Shaping a minibinder for leucyl/phenylalanyl-tRNA--protein transferase

How can a small protein cover a surface where greasy side chains lie among charged ones, without stripping the charges of their water and leaving them unpaired? This site on the leucyl/phenylalanyl-tRNA--protein transferase of Rubrobacter xylanophilus poses that problem for a 65-residue binder with one strand and three helices. All structures and outcomes here are predicted, and none is measured.

Target sequence: MRLTPELLVECYRRGLFPMAGPGGRVGLYRSDPRAVLELDALHVSKSLARVLRKGVYEVRIDQDFEAVIRACADREETWISEEIIRAFLGLHRRGLAHSVEAYDGEGRLAGGLYGVALGGAFFGESMFSRRPDASKVCLVRLVERLRERGYVLLDCQVQSPHLERMGAVEIPEAEFMRRLSEALRLDRAFA

Starting binder: SKVEELTLEEIKELIDVLVKLAEKIEDPEEREKQKKSLKAYYDDAAAEREKNPDLDFKEFIKKNR

Computed backbone of the complex, before any changes:
Amino acid sequence: MRLTPELLVECYRRGLFPMAGPGGRVGLYRSDPRAVLELDALHVSKSLARVLRKGVYEVRIDQDFEAVIRACADREETWISEEIIRAFLGLHRRGLAHSVEAYDGEGRLAGGLYGVALGGAFFGESMFSRRPDASKVCLVRLVERLRERGYVLLDCQVQSPHLERMGAVEIPEAEFMRRLSEALRLDRAFA
Amino acid sequence: SKVEELTLEEIKELIDVLVKLAEKIEDPEEREKQKKSLKAYYDDAAAEREKNPDLDFKEFIKKNR
Repeated sequence: MRLTPELLVECYRRGLFPMAGPGGRVGLYRSDPRAVLELDALHVSKSLARVLRKGVYEVRIDQDFEAVIRACADREETWISEEIIRAFLGLHRRGLAHSVEAYDGEGRLAGGLYGVALGGAFFGESMFSRRPDASKVCLVRLVERLRERGYVLLDCQVQSPHLERMGAVEIPEAEFMRRLSEALRLDRAFA
Repeated sequence: SKVEELTLEEIKELIDVLVKLAEKIEDPEEREKQKKSLKAYYDDAAAEREKNPDLDFKEFIKKNR
């Protein structure tokens, strides 16, 4: 099956997200409840605050989107297939998908995240960490950028222990869809 | 948390919207390429459901989220 950038945009506008199953077949999904991270509720622990103050990582946006999404896919079992990577590279070339990267003091990619920006909503897709706290540092920068640029919704799709510790909460899908509809009426620029 | 795959009817509705958008593409070659890609996605989803009507992706998704 061919997953096109145009299909992806319409999926996200409808509160849907793609995932590859065993064998690489791509399905379209929804979640009830839906995980979101309120932009004023990001949890920064004392140890994370120390990492941020020390400037352990240099954070860049859109420096190497392909490296980020491939690192997110680099797991024994992954829902991020080559077909999904190709479609998201297409979204990135169109200015609709973005990455946040953390580089260590030797210039190596230490962690990152990627997602889709539509209207006033950002759909956080995946993140990875090769060094301590690197993905969390990226998430702090993402929330900072979203607030600076007037975004109103950060979608996480499905809750996890990691996201919960960072302050993500679950809301009913109906509430998520109302908030998504409002967010999509806005015209924001992530980059 | 309940993650669900779209039903075939929901996929058809989505594809119908996208075909209408693709009809507005001025370049006939690109228009037909997009329409063929959308049709192929639907046909694949329909064929998948005929072969595996009770396929359970929920456990795979939870395991790999």

Each mutant is made from, and compared with, the best design so far, called the incumbent. Mutations carry forward only when the mutant takes over. Residues belong to the binder unless marked as the target's.

What follows from tyrosine in place of Leu6 and methionine in place of Glu48?

Result: Predicted affinity is lower. Tyr6, in a loop, keeps the backbone hydrogen bond to target Leu28 and adds packing against target Arg30. Met48, in the second helix, still meets target Arg25, but may miss glutamate's complementary charge.

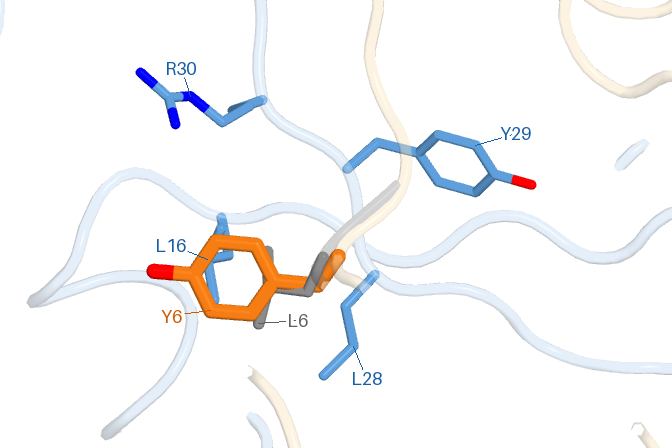
Tyrosine (new, orange) in place of Leu6 (old, gray), with target Leu16, Leu28 and Arg30 (blue). Throughout, dashed lines are the polar contacts of just the one model drawn; only those that persist from model to model count as bonds in the text.

What about phenylalanine in place of Ile15 and isoleucine in place of Leu18?

Result: This is a poorer predicted binder. In the first helix, Leu18 rests against target Leu7 and Glu10, while Ile15 only grazes that leucine. The mutant cannot be placed reliably, so contacts offer no explanation.

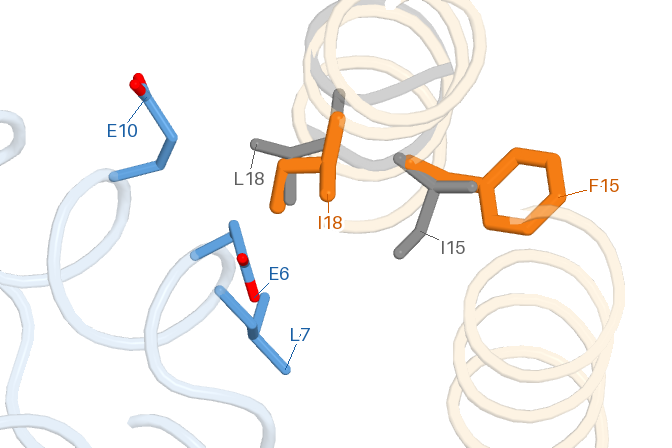
Isoleucine in place of Leu18 and phenylalanine in place of Ile15, with target Glu6, Leu7 and Glu10.

How do aspartate in place of Glu4, arginine in place of Lys63 and methionine in place of Arg65 fare?

Result: Predicted affinity is about level, and the incumbent stays. Asp4 preserves the strand's backbone pairing with target Arg30. Position 63 trades a salt bridge with target Glu77 for one with target Glu125 and packs more widely, while Asn64 loses its bond to target Trp79. These changes may cancel.

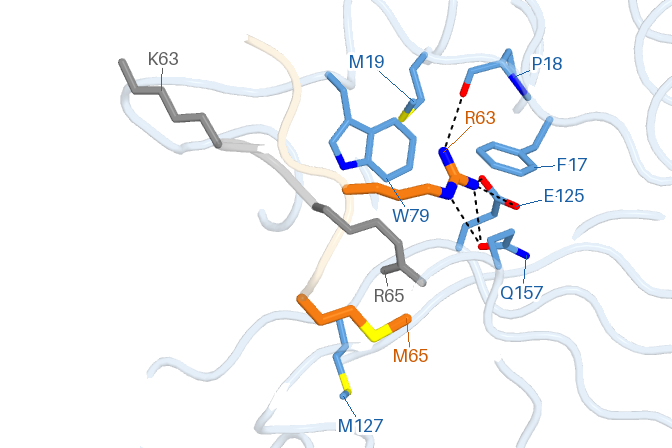
Methionine in place of Arg65 and arginine in place of Lys63, old binder overlaid on the new pose, with target Trp79 and Glu125.

What does tryptophan in place of Phe60 do?

Result: It brings a predicted gain and is carried forward. This third-helix position still covers target Gly21 and Pro22, and now reaches target Glu77, Thr78 and Trp79, hydrogen bonding to the glutamate. The larger ring, with its NH donor, probably suits this partly polar patch.

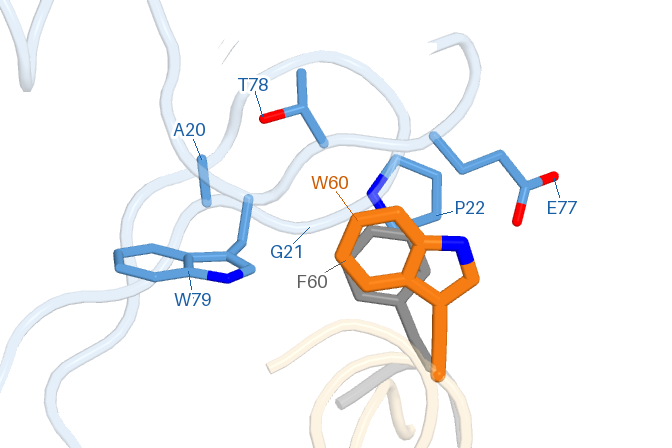
Tryptophan in place of Phe60, with target Pro22, Glu77 and Trp79.

What comes of valine in place of Leu18, histidine in place of Phe57 and lysine in place of Arg65?

Result: The mutant scores far above the incumbent and replaces it. Val18 adds contact with target Glu6, while His57 retains only target Pro22. Lys65 stays against target Trp79 and Gln157, exchanging a salt bridge with target Glu125 for a hydrogen bond to its backbone. No single mutation can take the credit.

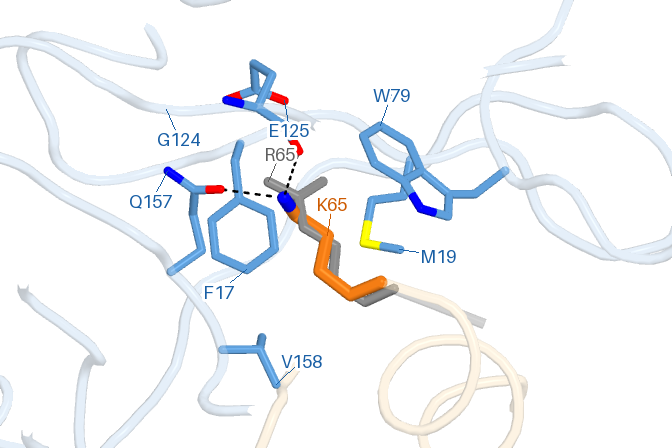
Lysine in place of Arg65, with target Trp79, Glu125 and Gln157.

What about leucine in place of Glu10, arginine in place of Ser37 and phenylalanine in place of Leu38?

Result: The predicted loss is large. Leu10 forfeits the salt bridge to target Arg30, and Arg37 lies against target Thr4 without serine's bond to the backbone of target Met1. Losing these polar links probably outweighs Phe38's added contact with target Glu6.

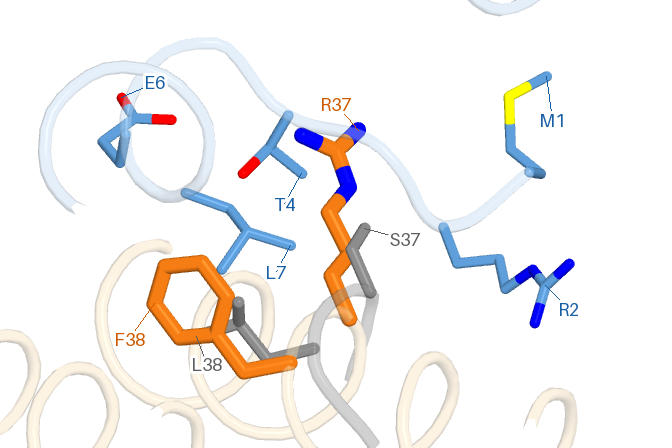
Arginine in place of Ser37 and phenylalanine in place of Leu38, with target Met1, Thr4 and Leu7.

How do aspartate in place of Glu5, arginine in place of Glu48 and arginine in place of Lys65 fare?

Result: Predicted affinity is much lower. Asp5 loses target Gly27, and Arg48 gives up the salt bridge to target Arg25, plausibly repelled by the like charge. Arg65 regains its bridge to target Glu125, but its separate effect is unknown.

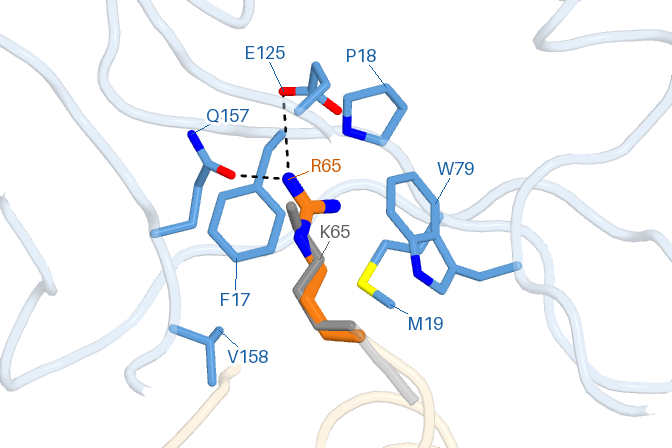
Arginine in place of Lys65, with target Phe17, Glu125 and Gln157.

What does asparagine in place of Glu5 do?

Result: It is expected to reduce affinity. Like aspartate, it keeps target Tyr29 but loses target Gly27, suggesting that this strand position benefits from glutamate's reach, and perhaps its charge.

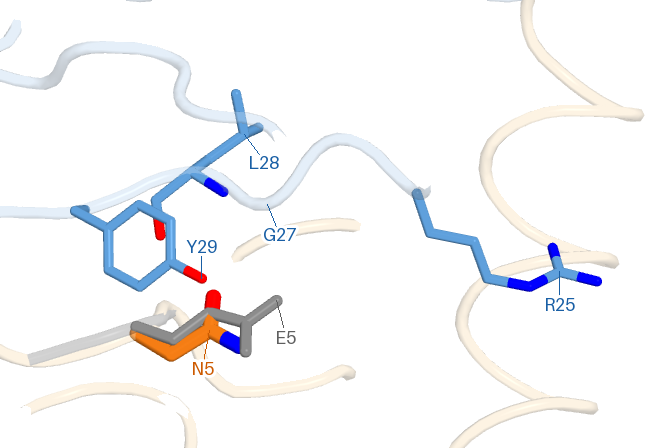
Asparagine in place of Glu5, with target Gly27 and Tyr29.

What follows from leucine in place of Val3, leucine in place of Ile61 and lysine in place of Asn64?

Result: This is a far poorer predicted binder. Both leucines retain the earlier contacts, but Lys64 loses the backbone hydrogen bonds to target Arg75 and Trp79. Neighbouring Lys65 also sheds packing against target Met19, Trp79 and Gln157, so the binder's tail may be dislodged.

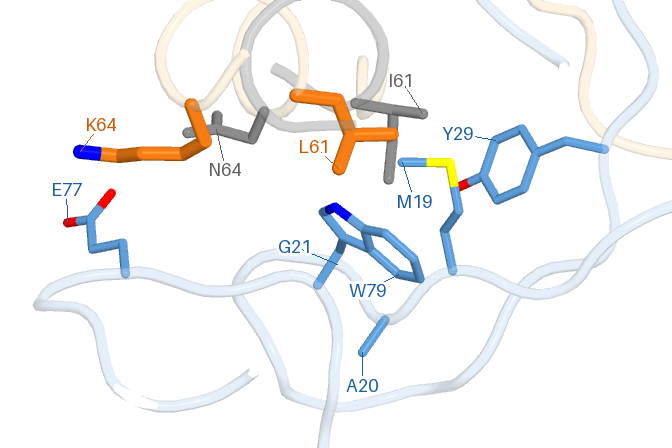
Lysine in place of Asn64 and leucine in place of Ile61, with target Met19, Tyr29 and Trp79.

What about isoleucine in place of Leu14 and phenylalanine in place of Tyr41?

Result: Predicted affinity is higher, and both mutations are kept. Without the hydroxyl, position 41 in the second helix loses its bond to the backbone of target Val26, but its packing spreads from target Leu7 and Leu28 to target Arg2, Leu3 and Val26. Ile14 loses contact with target Leu7. A nonpolar ring may suit this greasy patch, though neither mutation is tested alone.

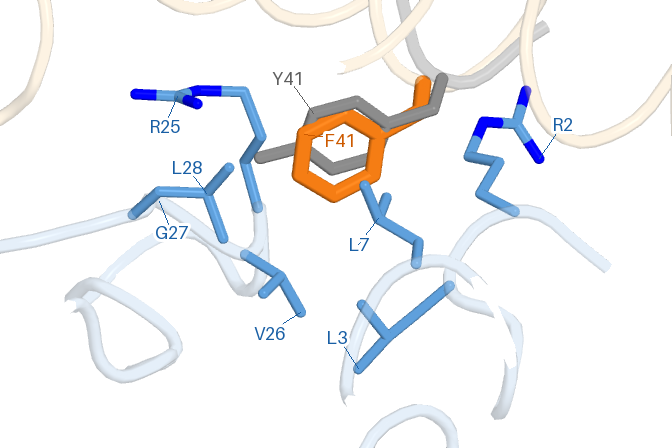
Phenylalanine in place of Tyr41, with target Leu3, Leu7, Val26 and Leu28.

How does valine in place of Ile61 fare?

Result: It scores about even with the incumbent, which stays. The smaller side chain still touches target Met19 and Tyr29, so isoleucine's extra carbon seems dispensable.

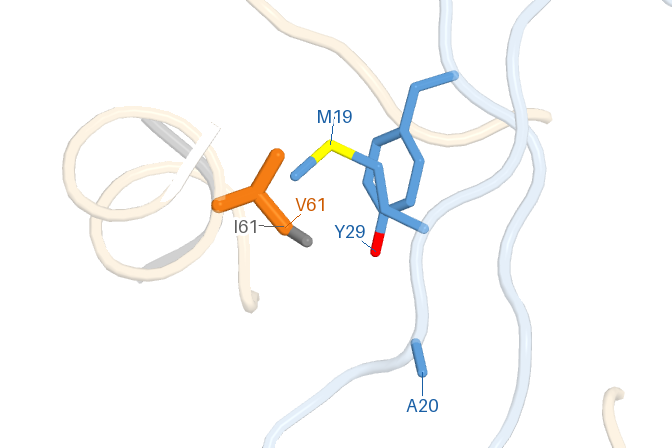
Valine in place of Ile61, with target Met19 and Tyr29.

What comes of isoleucine in place of Glu5 and leucine in place of Glu48?

Result: The pair gives a predicted loss. Both glutamates form salt bridges with target Arg25 in this incumbent. Their replacements still touch the target, but hydrocarbon cannot balance that charge, which is the likely cost.

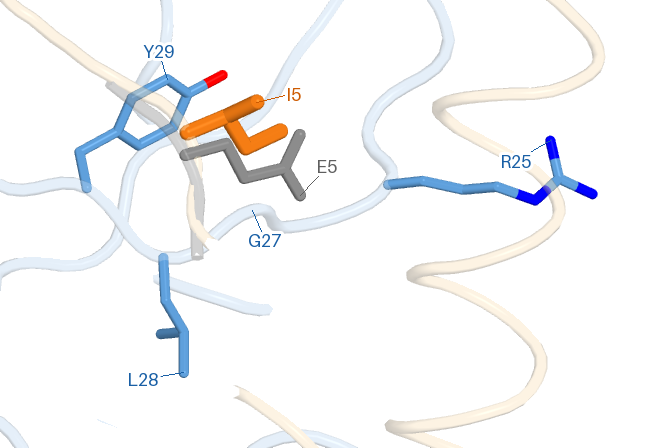
Isoleucine in place of Glu5, with target Arg25, Gly27 and Tyr29.

What does leucine in place of Glu48 do alone?

Result: The mutant scores below the incumbent. Packing against target Arg25 survives while the salt bridge goes, supporting the inference that the acid itself matters here.

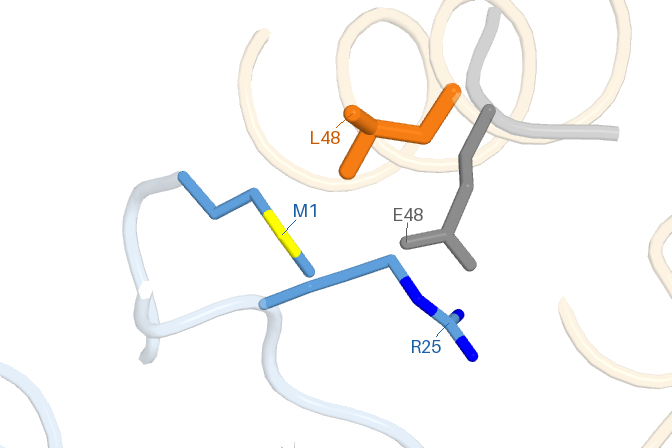
Leucine in place of Glu48, with target Met1 and Arg25.

What about methionine in place of Leu6, histidine in place of Asn64 and methionine in place of Lys65?

Result: Together they are expected to reduce affinity. Met6 adds contact with target Arg30, and His64 swaps its predecessor's backbone bonds for a bond to target Glu77. Lacking lysine's amino group, Met65 loses the hydrogen bonds to target Glu125 and Gln157, probably loosening the tail.

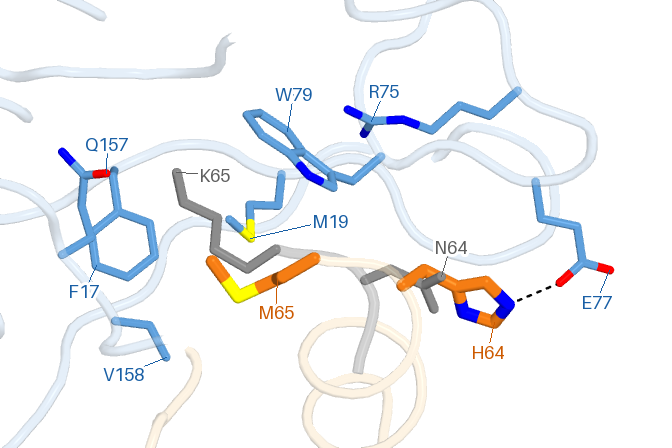
Methionine in place of Lys65 and histidine in place of Asn64, with target Glu77, Trp79 and Gln157.

How does isoleucine in place of Val3 fare?

Result: Predicted affinity is essentially unchanged, and valine stays. Either branched side chain lies against target Tyr29 and Val158, so the added bulk finds no new partner.

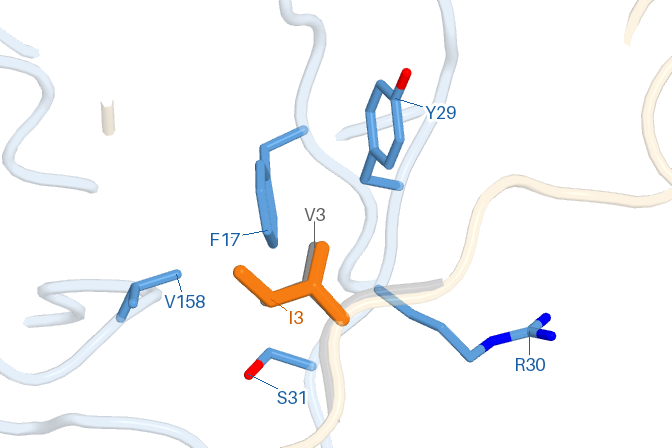
Isoleucine in place of Val3, with target Tyr29 and Val158.

What follows from glutamine in place of Val17, glutamate in place of Ala40 and tryptophan in place of Phe41?

Result: The mutant is a poorer predicted binder. Gln17 settles against target Glu10, and Trp41 keeps the ring's contacts while bonding to target Glu83. However, Glu40 loses alanine's contact with target Arg2, and Ser37 its bond to target Met1, so the bulkier residues may shift the second helix.

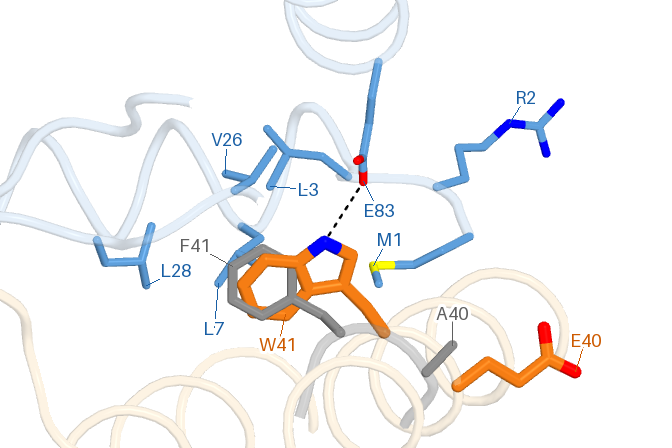
Tryptophan in place of Phe41 and glutamate in place of Ala40, with target Arg2, Leu7 and Glu83.

What does valine in place of Asn64 do?

Result: No clear change in affinity is predicted, so asparagine stays. Val64 keeps the backbone bond to target Trp79, and new packing against target Glu77 and Trp79 may offset the lost bond to target Arg75.

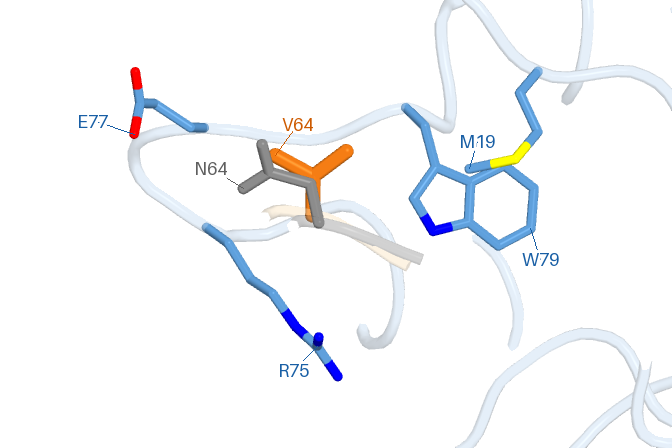
Valine in place of Asn64, with target Arg75, Glu77 and Trp79.

What about glutamate in place of Gln34 and isoleucine in place of Ala47?

Result: The mutant scores roughly level and is not kept. Position 34 moves its hydrogen bond from target Glu6 to target Thr4, while bringing a like charge near that glutamate. Neither residue at 47 makes lasting contact.

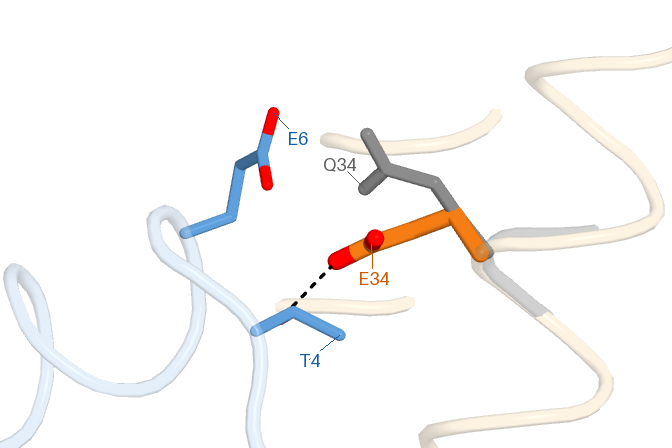
Glutamate in place of Gln34, with target Thr4 and Glu6.

The best design overall carries Ile14, Val18, Phe41, His57, Trp60 and Lys65. Its predicted affinity is far higher than the starting binder's, and its interface is modelled with confidence.

Final binder: SKVEELTLEEIKEIIDVVVKLAEKIEDPEEREKQKKSLKAFYDDAAAEREKNPDLDHKEWIKKNK

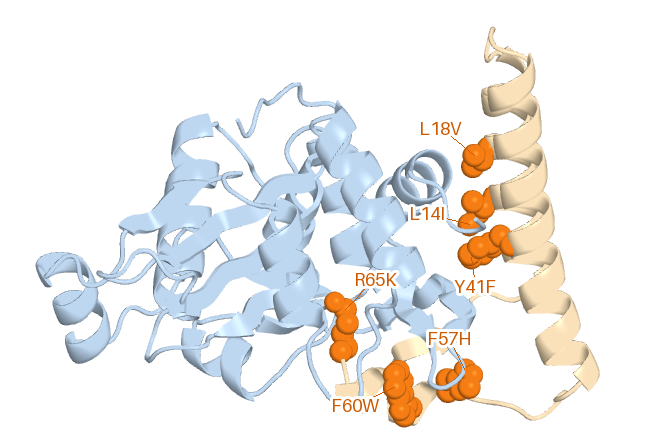
The final complex, target pale blue and binder pale orange, with side chains that differ from the start as orange spheres.

The predictions favor a binder whose backbone at positions 2, 4 and 6 pairs with target Asp32, Arg30 and Leu28. Around that seam they favor tryptophan at 60, spanning target Pro22 and Trp79, and phenylalanine at 41 among the target's leucines, although the latter gain is shared with Ile14. Valine and isoleucine serve about equally at 3 and 61.

The predictions also favor glutamates at 5 and 48 facing target Arg25. Combined mutations point, less firmly, to Glu10 opposite target Arg30, small residues at 37 and 40, and Lys65 hydrogen bonded to target Glu125 and Gln157, alongside Val18 and His57. They argue against nonpolar or positive replacements for the acids beside the target's arginines, and against tail changes that cost position 64 its backbone bond to target Trp79.